The target is a bacterial NADPH-dependent 7-cyano-7-deazaguanine reductase.

Target sequence: MTGKKNKPPARGNQPTLTLLGNQKTVQPETPKPDILETFPNPRPAREYTITFDCLEFTSLCPVTGQPDFATLTILYVPGDVCVESKSLKLYLGAYRNQGSFSETIVNQILDDLVAVLDPVSLGVQGKFSPRGGIGITVEATYPDLDDLADLDLLDDLFDDEEP

Starting minibinder: MSDEDDEDESISIKRLRLILLLNIASRDLKKFFKKSGDPEIRRKYARQMRKAVEEVKSARDDEIDEVSEALEEFIEFLRRKLR

Predicted starting complex, target first:
């Protein structure tokens, strides 16, 4: 009588098998903003800064193909959401085989994080190890510092309110 | 570990945080301008914001904390007006 257990054991029916999450999760090979995950900011009315110290960042030199090493620092003041730190680690690790200039990498990280987070403010600094006697530090901020001094941008806000 | 190495990295990060404070000030100033209709007041505080940007750009390492405190006071002033 016992047929098979009506329990479908063979279904491996741990579809919630978080283990299969690993099988469905491929280590990212290229950095894309959809790798980044977010969660709600627990204190959206509070101005606070989140800092990520990323001490082991690596990519490839676009000219020679040799590894580049850097310390990245990411600081931001969150808006409605915060970045989930494991997803950030996967996103940054996806640069490991990118042959890109330091300036491109820092600006790409800024742009992707801004697009995902819509933060009040964000800054990215990359301090790249020297090559041929030249070390490069690249910093990029959102919003741009020069835009903050632009009175025409402030006047545009007034015009939006006039009609 | 050399204290000099730690301080150089910390100073560079302090400058980045100072820029983040400018961005907060700019956001709050824009909200204040939407609330205030007086053009003279708007120009006064736009000029103050421009000066704050220049102070951040020219701040020496030993001035960073003072510039930061001044920005925080300006932000608190704007927030009081927004409440």
């Amino acid at each position: 009588m016992t047929g098979k257990k009506n329990k479908p054991p063979a279904r491996g029916n741990q579809p919630t098998l978080t283990l299969l999450g690993n099988q469905k999760t491929v280590q990212p090979e290229t950095p894309k903003p959809d790798i980044l995950e977010t969660f709600p900011n627990p204190r959206p009315a509070r101005e606070y800064t989140i800092t990520f110290d990323c001490l082991e960042f690596t990519s490839l030199c676009p000219v020679t193909g040799q590894p580049d090493f850097a310390t990245l620092t990411i600081l931001y003041v969150p808006g409605d959401v915060c970045v989930e730190s494991k997803s950030l680690k996967l996103y940054l690790g996806a640069y490991r085989n990118q042959g890109s200039f330091s300036e491109t990498i820092v600006n790409q990280i800024l742009d992707d994080l801004v697009a995902v987070l819509d933060p009040v403010s964000l800054g990215v600094q990359g301090k790249f190890s020297p090559r041929g006697g030249i070390g490069i530090t690249v910093e990029a901020t959102y919003p741009d510092l020069d835009d903050l001094a632009d009175l025409d941008l402030l006047d545009d806000l007034f015009d939006d309110e006039e009609p | 570990m050399s204290d000099e190495d730690d301080e150089d990295e910390s100073i560079s990060i302090k400058r980045l945080r100072l820029i983040l404070l400018l961005n907060i000030a700019s956001r709050d100033l824009k909200k204040f301008f939407k609330k205030s209709g007086d053009p003279e007041i708007r120009r006064k505080y736009a000029r103050q914001m421009r000066k704050a940007v220049e102070e951040v750009k020219s701040a020496r390492d030993d001035e960073i904390d003072e510039v930061s405190e001044a920005l925080e006071e300006f932000i608190e002033f704007l927030r009081r007006k927004l409440r």

All structures were computed, and each change's effect was inferred from the predicted interface rather than measured.

## Candidate 1

I13T + L20R + K57L was predicted to weaken binding greatly, leaving no reliable pose. In the starting design, our first baseline, the binder's Leu20 rested against target Leu75, Tyr76, Val77 and Ser121. Arginine probably suited that largely nonpolar patch poorly. But the binder also gave up Ile13, which touched target Thr73, and Lys57, which paired with target Asp146.

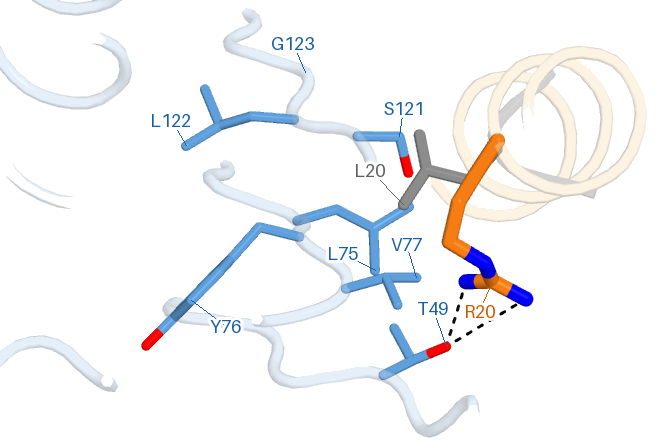
L20R beside target Leu75, Tyr76, Val77 and Ser121, with the old side chain gray, the new one orange and target residues blue. Only one of the repeated predictions is pictured each time, with dashes for its possible hydrogen bonds; only those that persist from model to model count as bonds in the text.

## Candidate 2

With L20Y + A46P, binding was predicted to weaken, and the pose was again uncertain. Tyrosine may have been too bulky or polar for the binder's Leu20 site. Binder Ala46 had only grazed target Leu154, but proline there could have disrupted the second helix.

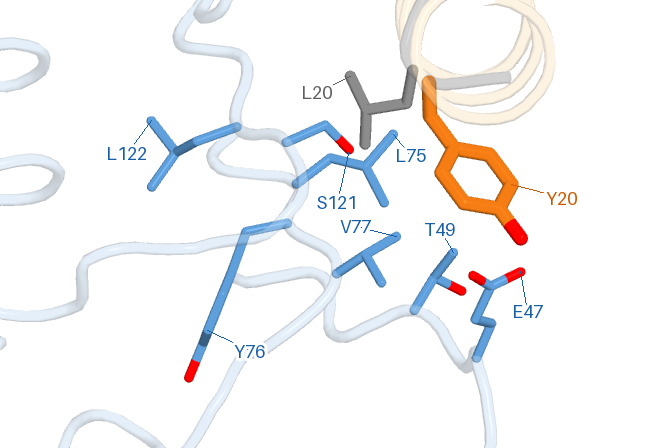
L20Y with target Leu75, Tyr76, Val77 and Ser121.

## Candidate 3

K30H + A46W + R50T was predicted to weaken binding and gave no dependable placement. Binder Lys30 had lacked a stable target contact, whereas Arg50 had hydrogen-bonded to the backbone of target Ala149 and leaned on Leu151. Threonine's short reach could have mattered, as could tryptophan's bulk near target Leu154.

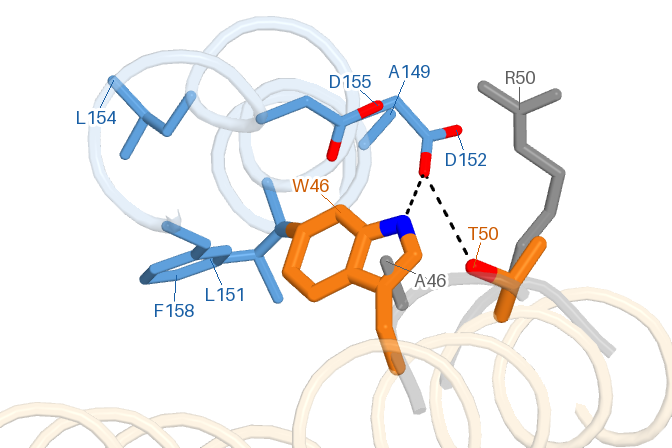
A46W and R50T with target Ala149, Leu151 and Leu154.

## Candidate 4

I13L + L29A + R50Q left predicted binding about the same, so the baseline stood. Binder Leu13 only skimmed target Thr73 and its neighbors, and Ala29 lost a faint contact with target Leu154. Binder Gln50 kept the packing against target Leu151 without the hydrogen bond to Ala149, suggesting that this bond was dispensable.

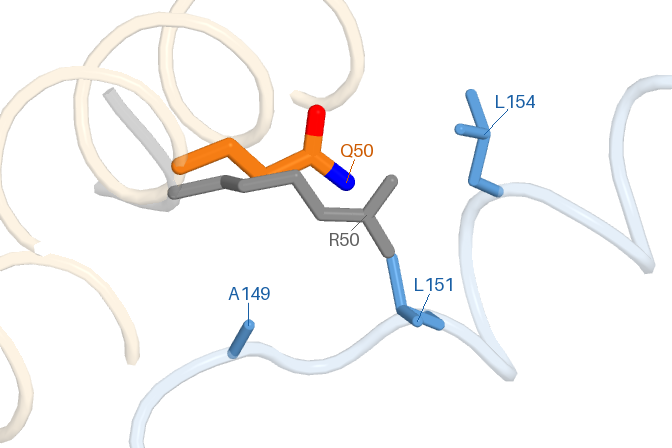
R50Q with target Ala149, Leu151 and Leu154.

## Candidate 5

E9K + N23D + F33Y was predicted to weaken binding severely, and no trustworthy pose emerged. Binder Asn23 had hydrogen-bonded to target Ser121 and the backbone of Tyr142. Aspartate lacks asparagine's donor group, and its charge may have been costly to bury. Binder Tyr33 also added a hydroxyl where phenylalanine had met target Leu154 and Phe158, while Glu9 had made no lasting contact.

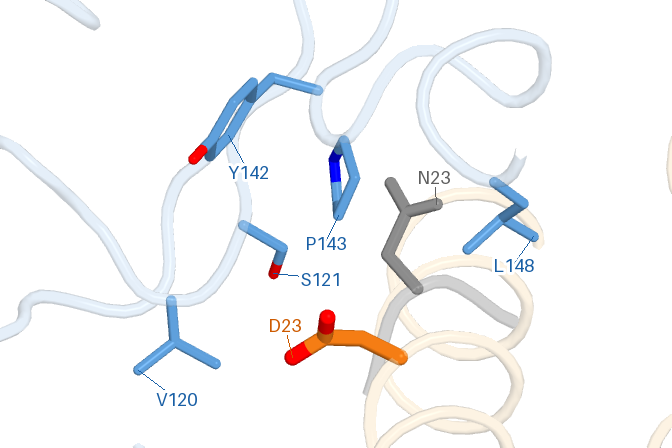
N23D with target Ser121, Tyr142 and Pro143.

## Candidate 6

R27H + M49F + A52L was predicted to strengthen binding greatly and became the baseline. Binder His27 replaced arginine's salt bridge to target Glu47 with a hydrogen bond, still packing against Val120. Binder Phe49 reached target Leu148, which methionine had not steadily done, while position 52 remained out of contact. The added nonpolar packing plausibly helped, though the three changes were never separated.

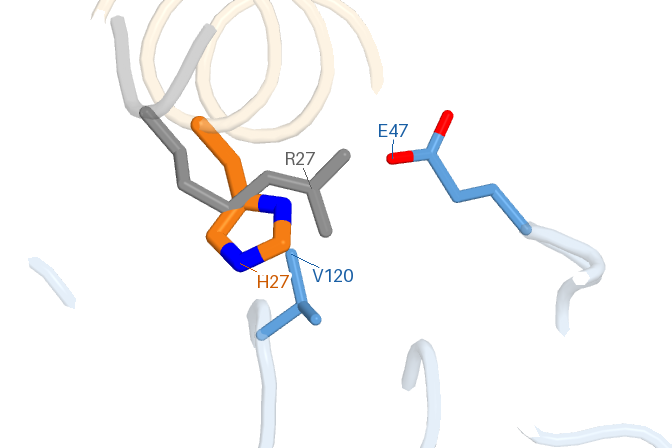
R27H with target Glu47 and Val120.

## Candidate 7

For S12T + L16R, the prediction was much weaker binding with no settled pose. Binder Leu16 had lain against target Leu75 and Gly123, on the face of the strands, where a long, charged side chain probably fitted badly. Threonine's extra methyl group might also have disturbed the hydrogen bond from binder Ser12 to target Gln125.

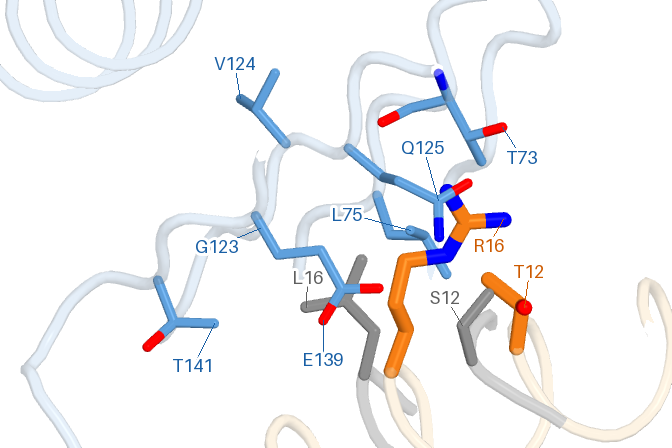
L16R and S12T laid onto the earlier design's pose, with target Leu75, Gly123 and Gln125.

## Candidate 8

I13T + D28K was predicted to weaken binding. Binder Asp28 had sat near the like-charged target Glu47, and lysine turned that into a salt bridge. However, binder Ile13 had packed against target Thr73 and Gln125, while the smaller threonine merely brushed Thr73. The lost packing may have outweighed the better charge pairing.

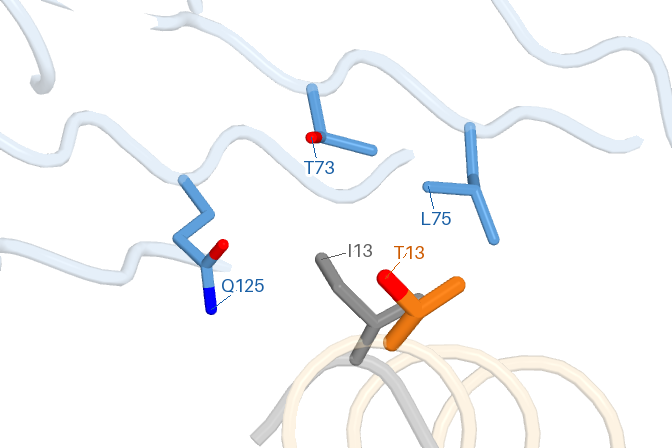
I13T with target Thr73, Leu75 and Gln125.

## Candidate 9

Binding was predicted to weaken sharply with I13Q + L16F + R50L, despite new contacts. Binder Gln13 traded packing for a hydrogen bond to target Thr73, Phe16 spread onto target Val124 and Gln125, and Leu50 met target Leu157. Meanwhile, binder Leu20 lost target Tyr76 and gained Leu122, hinting that the larger ring had shifted the first helix.

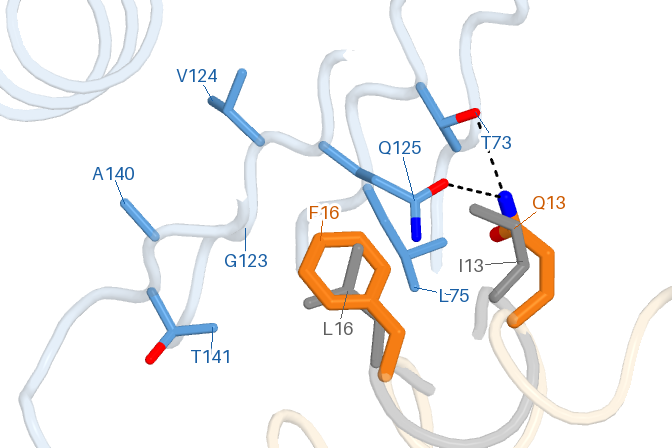
L16F and I13Q with target Thr73, Leu75, Gly123, Val124 and Gln125.

## Candidate 10

L16H + F33R was predicted to weaken binding greatly, and the binder could not be placed reliably. Its Phe33 had no persistent target contact in this baseline. Position 16 was therefore the likelier cause, since a polar ring replaced the leucine against target Leu75 and Gly123.

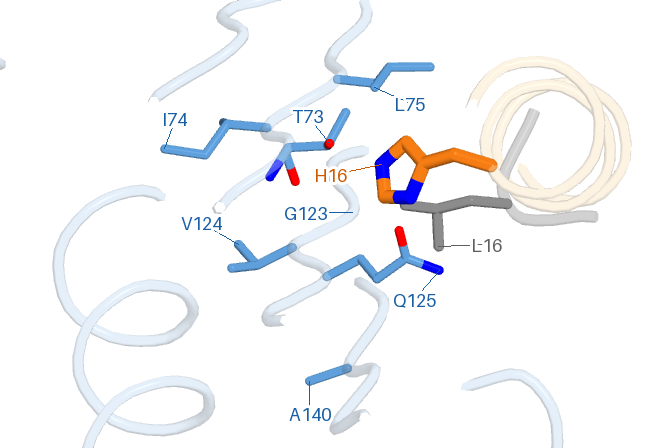
L16H with target Leu75, Gly123 and Gln125.

## Candidate 11

R17L + A46V + K57M was predicted to weaken binding substantially. Binder Leu17 still touched target Leu75 but could not make arginine's hydrogen bond to Thr51. Binder Met57 lost lysine's contact with target Leu145, and Leu20 slipped off target Tyr76. A new contact between binder Val46 and target Asp155 apparently did not compensate.

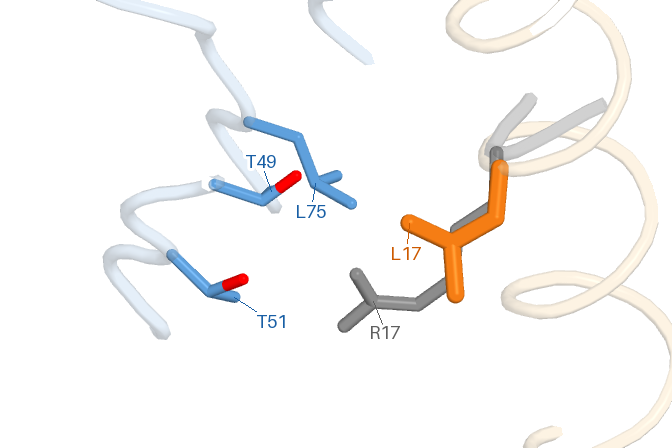
R17L with target Thr49, Thr51 and Leu75.

## Candidate 12

Predicted binding was essentially unchanged by D28H + P39R + R50M, and the baseline stayed. Binder His28 replaced a like-charge encounter with a hydrogen bond to target Glu47. Binder Arg39 gained a salt bridge to target Asp160 and a hydrogen bond to the Leu157 backbone, while Met50 lost a marginal contact with target Leu154. The contacts did not explain why these additions brought no benefit.

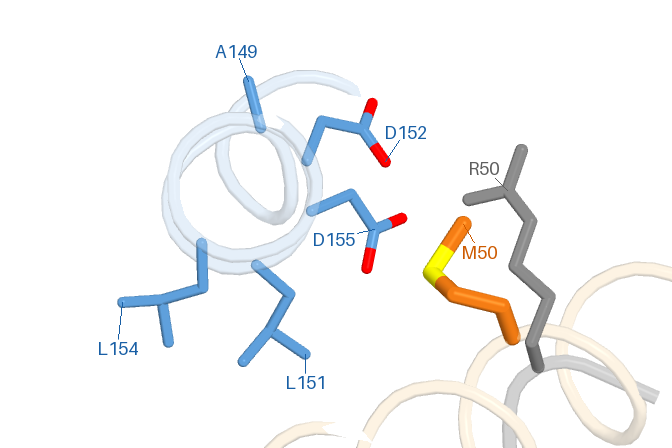
R50M with target Ala149, Leu151 and Leu154.

## Candidate 13

N23A + E66A + R79Y was predicted to strengthen binding, and all three changes entered the baseline. Binder Ala23 still packed against target Ser121 and Pro143, without asparagine's hydrogen bonds. Binder Tyr79 gave up the salt bridge to target Glu47, and position 66 remained away from the target. Lost bonds could not readily explain a gain, but alanine may have fitted more easily or steadied the helix.

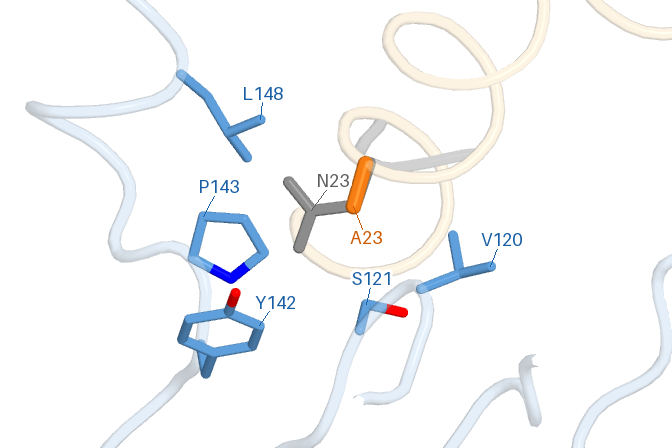
N23A with target Ser121, Tyr142 and Pro143.

## Candidate 14

With L16M + L20H, binding was predicted to weaken greatly. In this baseline, binder Leu16 touched the target only lightly and Leu20 packed just against target Leu75. Binder Met16 extended across target Gly123, Val124, Gln125 and Thr141, while His20 hydrogen-bonded to target Ser121 and the Leu75 backbone. Binder Glu9 also paired with target Lys127. Burying a polar ring may have cost more than these contacts returned.

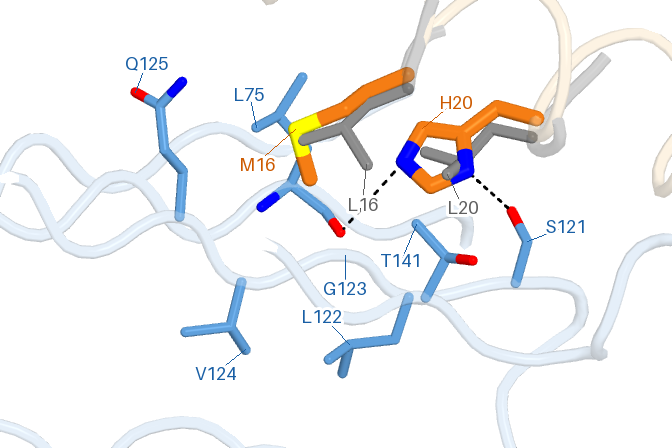
L20H and L16M with target Leu75, Ser121, Gly123 and Gln125.

## Candidate 15

L16I + A23G was predicted to strengthen binding and became the baseline. Binder Ile16 packed against target Glu139 and Thr141, which leucine had only grazed, while Gly23 retained little of alanine's contact with target Ser121 and Pro143. Binder Ile13 gained target Leu75, and Leu20 gained target Val77 and a hydrogen bond from its own backbone to Ser121. Together, the changes may have let the first helix settle closer to the strands.

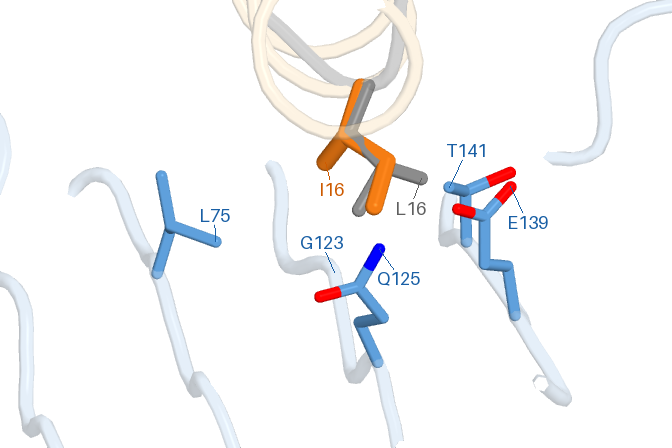
L16I with target Leu75, Glu139 and Thr141.

## What the predictions favored

Candidate 15 was the best overall, carrying L16I + N23G + R27H + M49F + A52L + E66A + R79Y. It had a confidently modelled interface and was predicted to bind far more strongly than the start.

Final minibinder: MSDEDDEDESISIKRIRLILLLGIASHDLKKFFKKSGDPEIRRKYARQFRKLVEEVKSARDDEIDAVSEALEEFIEFLYRKLR

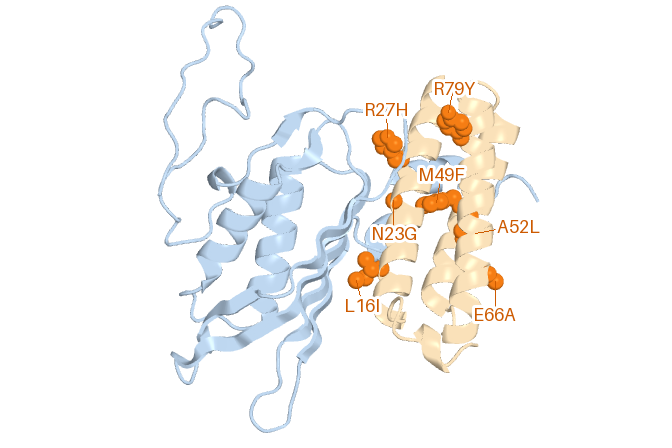
The final complex, with the target pale blue, the binder pale orange and side chains that differ from the start as orange spheres.

Because changes always came in groups, the preferences at individual positions remained inferences. The predictions favored a first helix laying aliphatic side chains across the target's strands: binder Ile13 on target Thr73, Leu75 and Gln125, Ile16 and Ile19 on Thr141, and Leu20 on Leu75, Val77, Ser121 and Leu122. Binder position 23 seemed best kept small and uncharged.

Around that core, the binder kept Ser12 hydrogen-bonded to target Gln125 and Glu139, Arg17 against Leu75, Ile24 against Glu47 and Val77, and His27 against Val120. The target's helical region took nonpolar contacts from binder Leu22 and Phe49 at Leu148, from Phe33 at Leu154, and from Lys57 at Leu145. Binder position 50 tolerated glutamine or methionine in place of arginine.

The predictions disfavored candidates with charged or aromatic residues at binder positions 16 and 20, a polar residue at 13, or aspartate at 23. Extra hydrogen bonds and salt bridges were no dependable route to stronger predicted binding, and the models appeared to favor a close, compact, nonpolar fit against the strands.